A helical minibinder against ribosomal silencing factor RsfS

The binder covers a surface of RsfS, the ribosomal silencing factor from Myxococcota, where exposed beta strands present aromatic and aliphatic side chains alongside acidic ones. A loop bearing a tyrosine and a helical stretch near the end of the chain complete the site. All structures and binding outcomes described here are computed rather than measured.

Target sequence: MSTASDEAREVAVLIAVAAIEKKASGLEVIDVAGRVDYADFLVLMSGRSDRHVAALSAAIEEALRKRNKRALAVEGLPHANWVLMDFGDVVVHVFQDDARAAYDIDGLWMDARRVPVPLSEPRA

Starting binder sequence: SDLKGLPPAELEELKRQFKKKIEKAIKEERKAHKRLHEAKKKLRAAEAAEDEEEIEKAEEEVKERFRELFKAFLRLGEAQRDAKEKIAEAQ

A model of the two together, with the target as the first chain:
Amino acid sequence: MSTASDEAREVAVLIAVAAIEKKASGLEVIDVAGRVDYADFLVLMSGRSDRHVAALSAAIEEALRKRNKRALAVEGLPHANWVLMDFGDVVVHVFQDDARAAYDIDGLWMDARRVPVPLSEPRA
Amino acid sequence: SDLKGLPPAELEELKRQFKKKIEKAIKEERKAHKRLHEAKKKLRAAEAAEDEEEIEKAEEEVKERFRELFKAFLRLGEAQRDAKEKIAEAQ
Repeated sequence: MSTASDEAREVAVLIAVAAIEKKASGLEVIDVAGRVDYADFLVLMSGRSDRHVAALSAAIEEALRKRNKRALAVEGLPHANWVLMDFGDVVVHVFQDDARAAYDIDGLWMDARRVPVPLSEPRA
Repeated sequence: SDLKGLPPAELEELKRQFKKKIEKAIKEERKAHKRLHEAKKKLRAAEAAEDEEEIEKAEEEVKERFRELFKAFLRLGEAQRDAKEKIAEAQ
């Protein structure tokens, strides 16, 4: 069974902190190492509007740029109903509520290990 | 819609049909997962070799496979939404 790298864990936590500072809701960090082939962590969060989702996405990119880490790919902008960001071993989902409910990603990963994060708001 | 109040047997058949559609979408998502993984392996190898031309090619492939993955996520979400709406209407 594959295990998540310490570097990927640090990136996921940095993303979570940036999300909390920008008032993301429903923040989850999920250890998916050995469950999917393309990442060690998924970071999930919700924004209130397309503008909030875009602001969350921008804040995340800025926080990682300060650590010399750039996204390999970003999808879902500028529409910002659902933004998906690839930081190598960490993939970030920034949802509006309707997209998150429809995809049910939390249900897909409900038995995966969660990484403890700073105080986060429950989903609406 | 003519789905309202389906008899129990027809409702269960409707649920089975949506389950199959959702399973197909999950399978396509898994294929997209694997393709993205392989693209990231190529990128890491190109970076280790310091081959700038191969790095650029691999970066473009990662972007393409990630777009495919995003589309697969959208299709799965749509399939799940459609199932929820139609099953709720039929009950």

The binder meets this surface with two helices. The second lays Phe66, Phe70 and Phe73 across the strands, around target Leu84 and Trp82. The first runs past target Asp37 and Tyr38, and its Lys40 forms a salt bridge with target Asp86. Each variant makes one swap in the running best, initially the starting design, and is compared with it.

With p.Leu74Ala, the binder is predicted to bind the target less readily. Leu74, on the second helix, rests against target Trp82, which alanine hardly reaches. Binder Glu29, Phe73 and Leu76 also lose their contacts with target Tyr103, so shortening this side chain seems to disturb packing beyond its own site. Leucine stays.

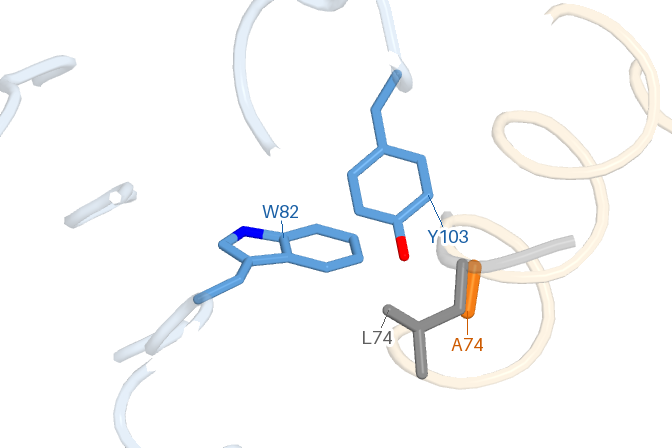
Close-up of p.Leu74Ala, with the old side chain in gray, the new one in orange, and target Trp82 and Tyr103 in blue. In every panel, a dashed line is a polar contact in that particular model; only those that persist from model to model count as bonds in the text.

The likely effect of p.Gly77Phe is that binding gets weaker. Gly77, on the second helix, only grazes target Ala102 and Tyr103, whereas the new ring lies against target Trp82, Tyr103 and Ile105. In exchange, binder Glu29 and Phe73 lose their contacts with target Tyr103, and binder Leu69 leaves target Tyr38. The added bulk may be displacing its neighbors, and the swap is dropped.

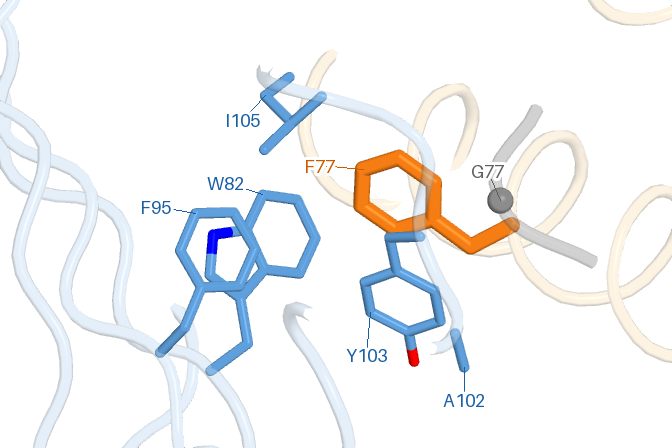
The p.Gly77Phe swap among target Trp82, Phe95, Ala102, Tyr103 and Ile105.

In the p.Gln80Asp variant, the binder's predicted hold on the target is far weaker. Gln80 reaches from the second helix to hydrogen bond with the backbone of target Ala102 and Tyr103. Aspartate is shorter, negatively charged and unable to donate a hydrogen bond, which plausibly makes it a poor partner for that backbone. The variant cannot be placed reliably on the target, so its contacts are unknown, and glutamine is retained.

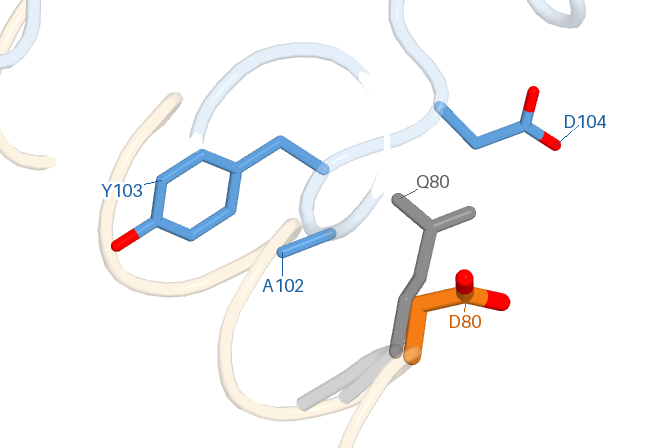
The p.Gln80Asp swap beside target Ala102, Tyr103 and Asp104.

Carrying p.Leu74Phe, the binder is expected to bind much less readily. No dependable model of the complex emerges to show what replaces leucine's contact with target Trp82. Since alanine also fares worse here, the position appears to need a particular size and shape, with a rigid aromatic ring perhaps too large to fit. The starting design remains the running best.

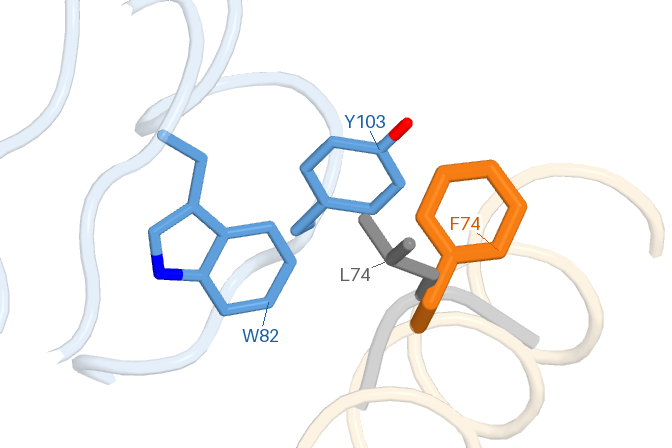
The p.Leu74Phe swap with target Trp82 and Tyr103.

The computed effect of p.Phe66Met is that binding gets far weaker. Binder Phe66 spreads over the strands, touching target Ala73, Glu75, Leu84, Met85, Asp86 and Val91. Methionine is also hydrophobic, but its slim, flexible chain probably cannot cover this patch as a flat ring does. Its bound arrangement is too uncertain to check that reading, and phenylalanine stays.

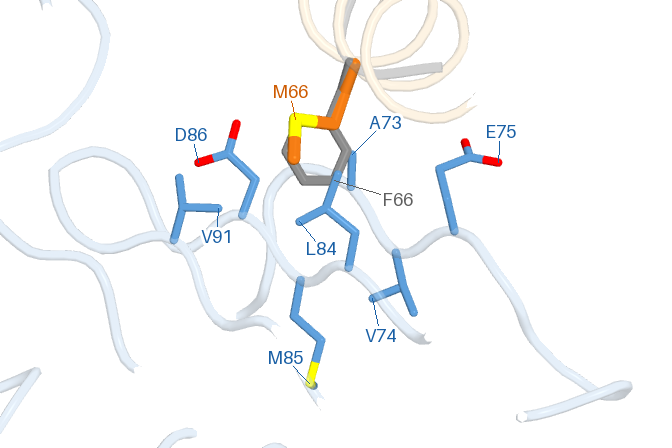
The p.Phe66Met swap amid target residues including Ala73, Glu75, Leu84 and Val91.

In the p.Arg81Lys variant, the binder's modelled hold on the target is stronger. Arg81, toward the end of the second helix, leans on target Ala102, while lysine keeps the positive charge and only brushes that residue. Lighter contact does not by itself explain the gain. The swap is carried forward, and this variant becomes the running best.

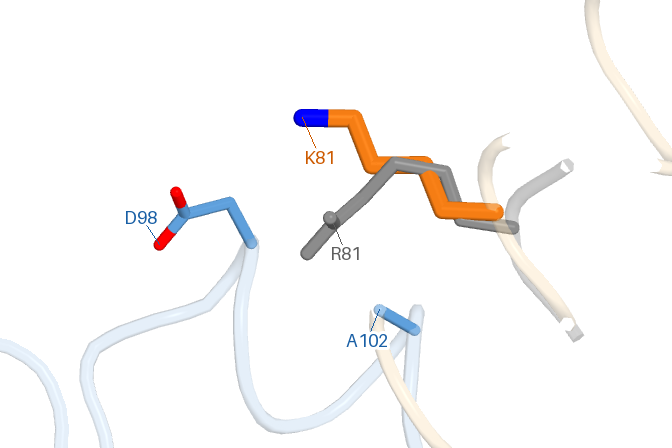
The p.Arg81Lys swap near target Asp98 and Ala102.

With p.Lys63Glu added, the binder is predicted to bind far less readily. In the running best, Lys63 on the second helix lies against target Leu72, whereas glutamate makes only glancing contact with target Leu72, Ala73 and Glu75. Besides losing packing, the swap brings a negative charge close to acidic Glu75, so repulsion is a reasonable explanation. Lysine is retained.

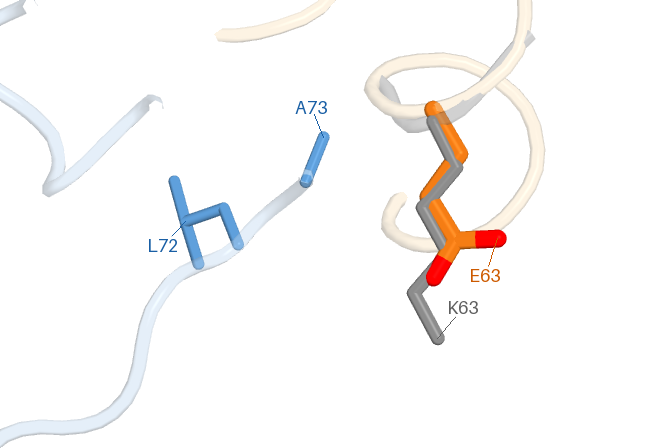
The p.Lys63Glu swap next to target Leu72 and Ala73.

The likely effect of p.His33Val is that binding gets neither stronger nor weaker. His33, on the first helix, sits against target Tyr38, and valine does the same. A small branched hydrocarbon serves about as well as the imidazole ring, which suggests that histidine's polar atoms contribute little here. The running best does not change.

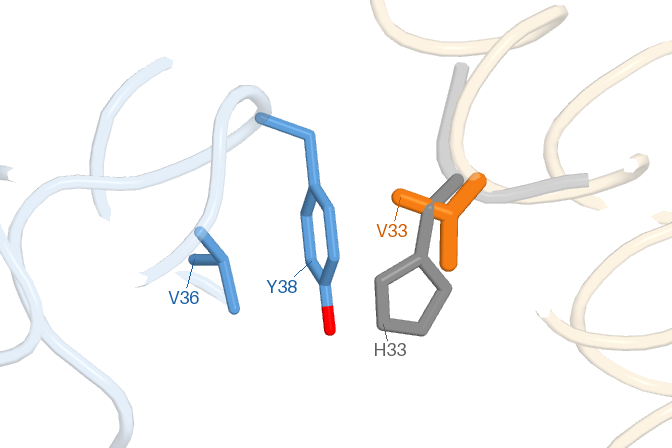
The p.His33Val swap with target Val36 and Tyr38.

In the p.Phe70Tyr variant, the binder's computed hold on the target is much weaker. Tyrosine preserves the ring's contacts with target Glu75, Gly76, Trp82 and Leu84, and even adds a hydrogen bond to the backbone of Trp82, so the contacts do not account for the loss. Possibly, stripping water from the hydroxyl costs more than the new bond repays. Phenylalanine stays.

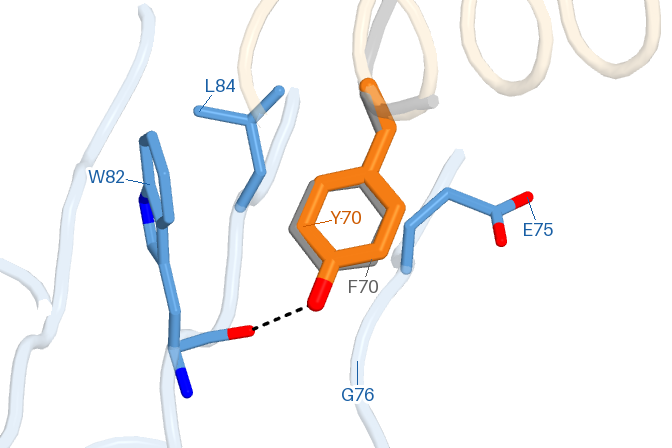
The p.Phe70Tyr swap against target Glu75, Gly76, Trp82 and Leu84.

With p.His33Gly, the binder is expected to bind the target more readily. Glycine all but gives up histidine's contact with target Tyr38, and the interface rearranges. Binder His37 now meets Tyr38, and binder Ile26 and Phe73 reach target Leu108, while binder Glu29, Phe73 and Leu76 lose their contacts with target Tyr103. As valine makes little difference here, removing the side chain altogether may be what lets the helices settle differently. The running best becomes p.His33Gly/p.Arg81Lys.

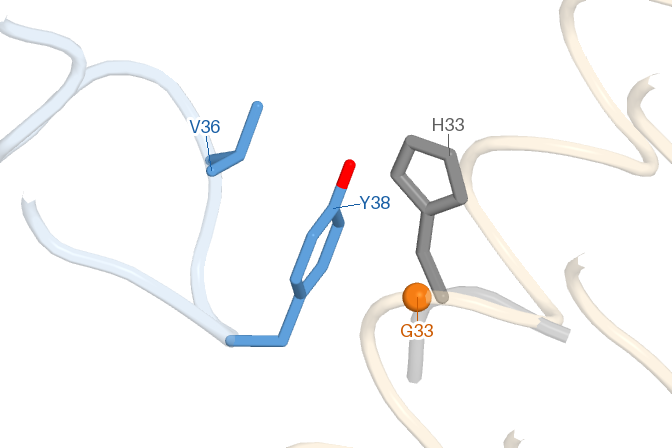
The p.His33Gly swap with target Val36 and Tyr38.

The predicted effect of p.Glu78Ile is that binding stays about the same. In the running best, Glu78 on the second helix both touches and hydrogen bonds to target Tyr103. Isoleucine cannot form that bond and scarcely reaches the ring, but binder Leu74 gains contact with it, which may offset the loss. The swap is not adopted.

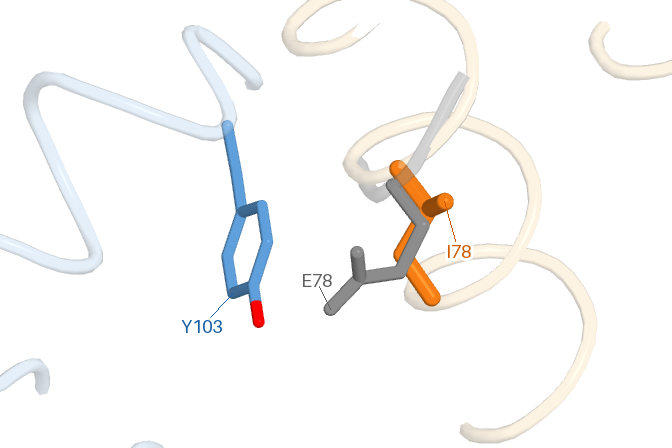
The p.Glu78Ile swap beside target Tyr103.

In the p.Lys81Tyr variant, the binder's modelled hold on the target is essentially unchanged. Binder Lys81 by now rests on target Ala102 and Tyr103. Tyrosine keeps only the Ala102 contact, and binder Glu78 loses its hydrogen bond to target Tyr103. A positive charge thus seems unnecessary at position 81 in this setting, though lysine remains in the running best.

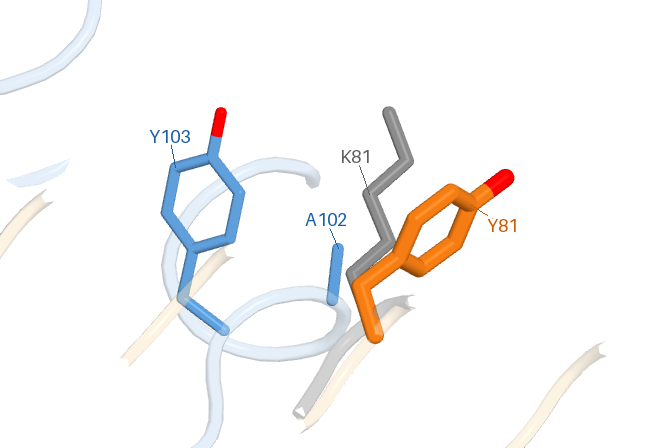
The p.Lys81Tyr swap near target Ala102 and Tyr103.

Carrying p.Lys34Arg, the binder is predicted to bind much as before. Either side chain extends from the first helix to just skim target Asp37, and the charge is conserved, as befits a tolerated change at the rim. Binder Lys63 loses contact with target Ala73, and binder Lys81 with target Tyr103, at no apparent cost. The swap is left out.

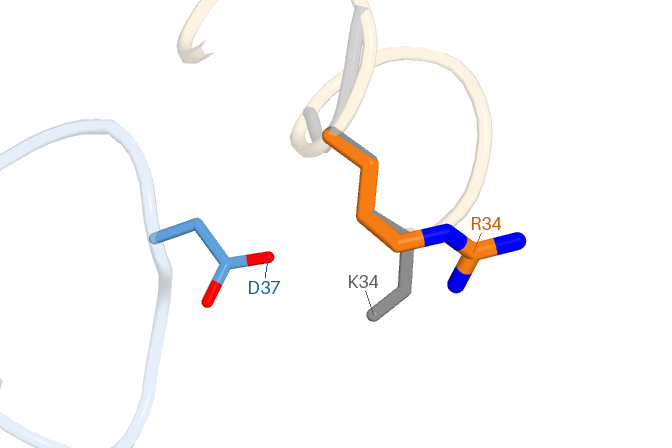
The p.Lys34Arg swap next to target Asp37.

The expected effect of p.His37Asn is that binding gets neither stronger nor weaker. Binder His37, on the first helix, lies against target Asp37 and Tyr38 and hydrogen bonds to the backbone of the aspartate. Asparagine keeps the packing without the bond, implying that this bond adds little net stability. Histidine stays.

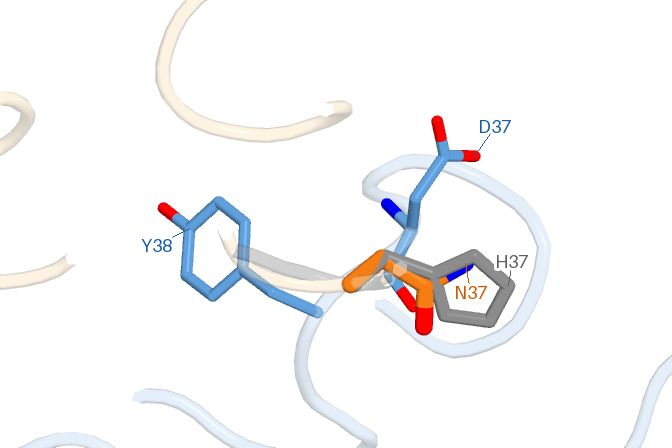
The p.His37Asn swap with target Asp37 and Tyr38.

In the p.His37Lys variant, the binder's predicted hold on the target is about the same. Lysine still touches target Asp37 but gives up the backbone hydrogen bond and the contact with target Tyr38, while binder Lys34 moves against Asp37. Positive charge beside that acid may compensate, or the position may simply accept varied polar side chains. The running best is unaltered.

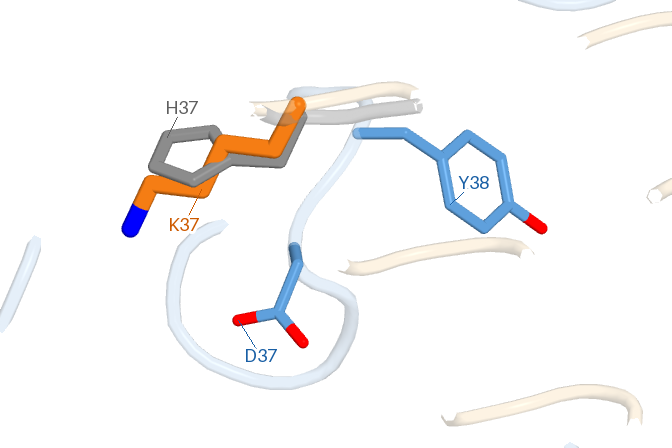
The p.His37Lys swap beside target Asp37.

With p.Leu69Gln, the binder is computed to bind about as readily as before. From the second helix, leucine and glutamine alike touch target Tyr38, although the variant loses the contact between binder Lys63 and target Ala73. Glutamine's methylene groups may supply enough nonpolar surface for the target's ring. The swap is not carried forward.

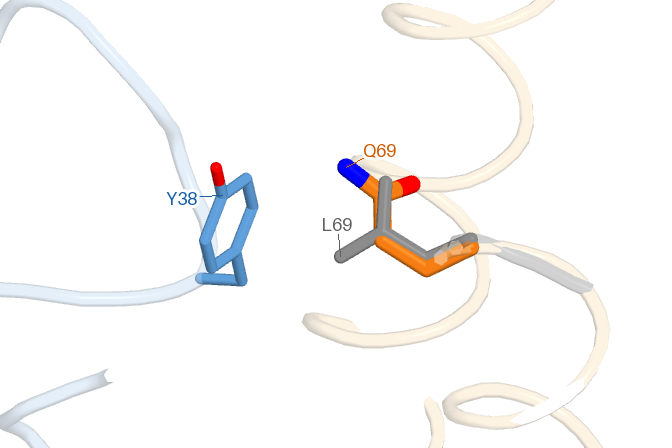
The p.Leu69Gln swap against target Tyr38.

The best design overall is p.His33Gly/p.Arg81Lys, which is predicted to bind far better than the starting design and whose interface is modelled with confidence.

Final binder sequence: SDLKGLPPAELEELKRQFKKKIEKAIKEERKAGKRLHEAKKKLRAAEAAEDEEEIEKAEEEVKERFRELFKAFLRLGEAQKDAKEKIAEAQ

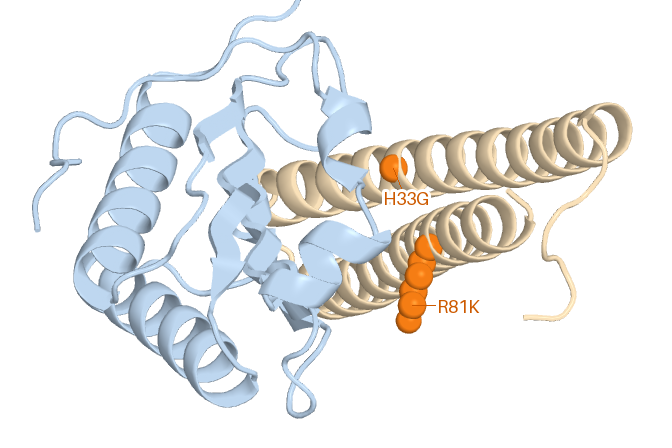
The whole final complex, with the target in pale blue, the binder in pale orange and the changes of p.His33Gly/p.Arg81Lys as orange spheres.

Against this surface of RsfS, the predictions favor a closely fitted hydrophobic center, with phenylalanine at binder positions 66 and 70 over the strands around target Leu84, and leucine at 74 against target Trp82. They also favor glutamine at binder position 80, where it bonds to the backbone around target Tyr103. In the final model, binder Phe73 extends the hydrophobic patch to target Leu108 and Trp109, and binder Lys40 pairs with target Asp86, though no variant tests either.

Elsewhere on the binder, the predictions favor glycine at 33 and 77, and lysine over arginine at 81, where tyrosine does about as well as lysine. Positions 34, 37, 69 and 78 tolerate the swaps tried. The changes to avoid are methionine at 66, a ring hydroxyl at 70, a much smaller or an aromatic side chain at 74, a bulky ring at 77, and acidic residues at 63 or 80.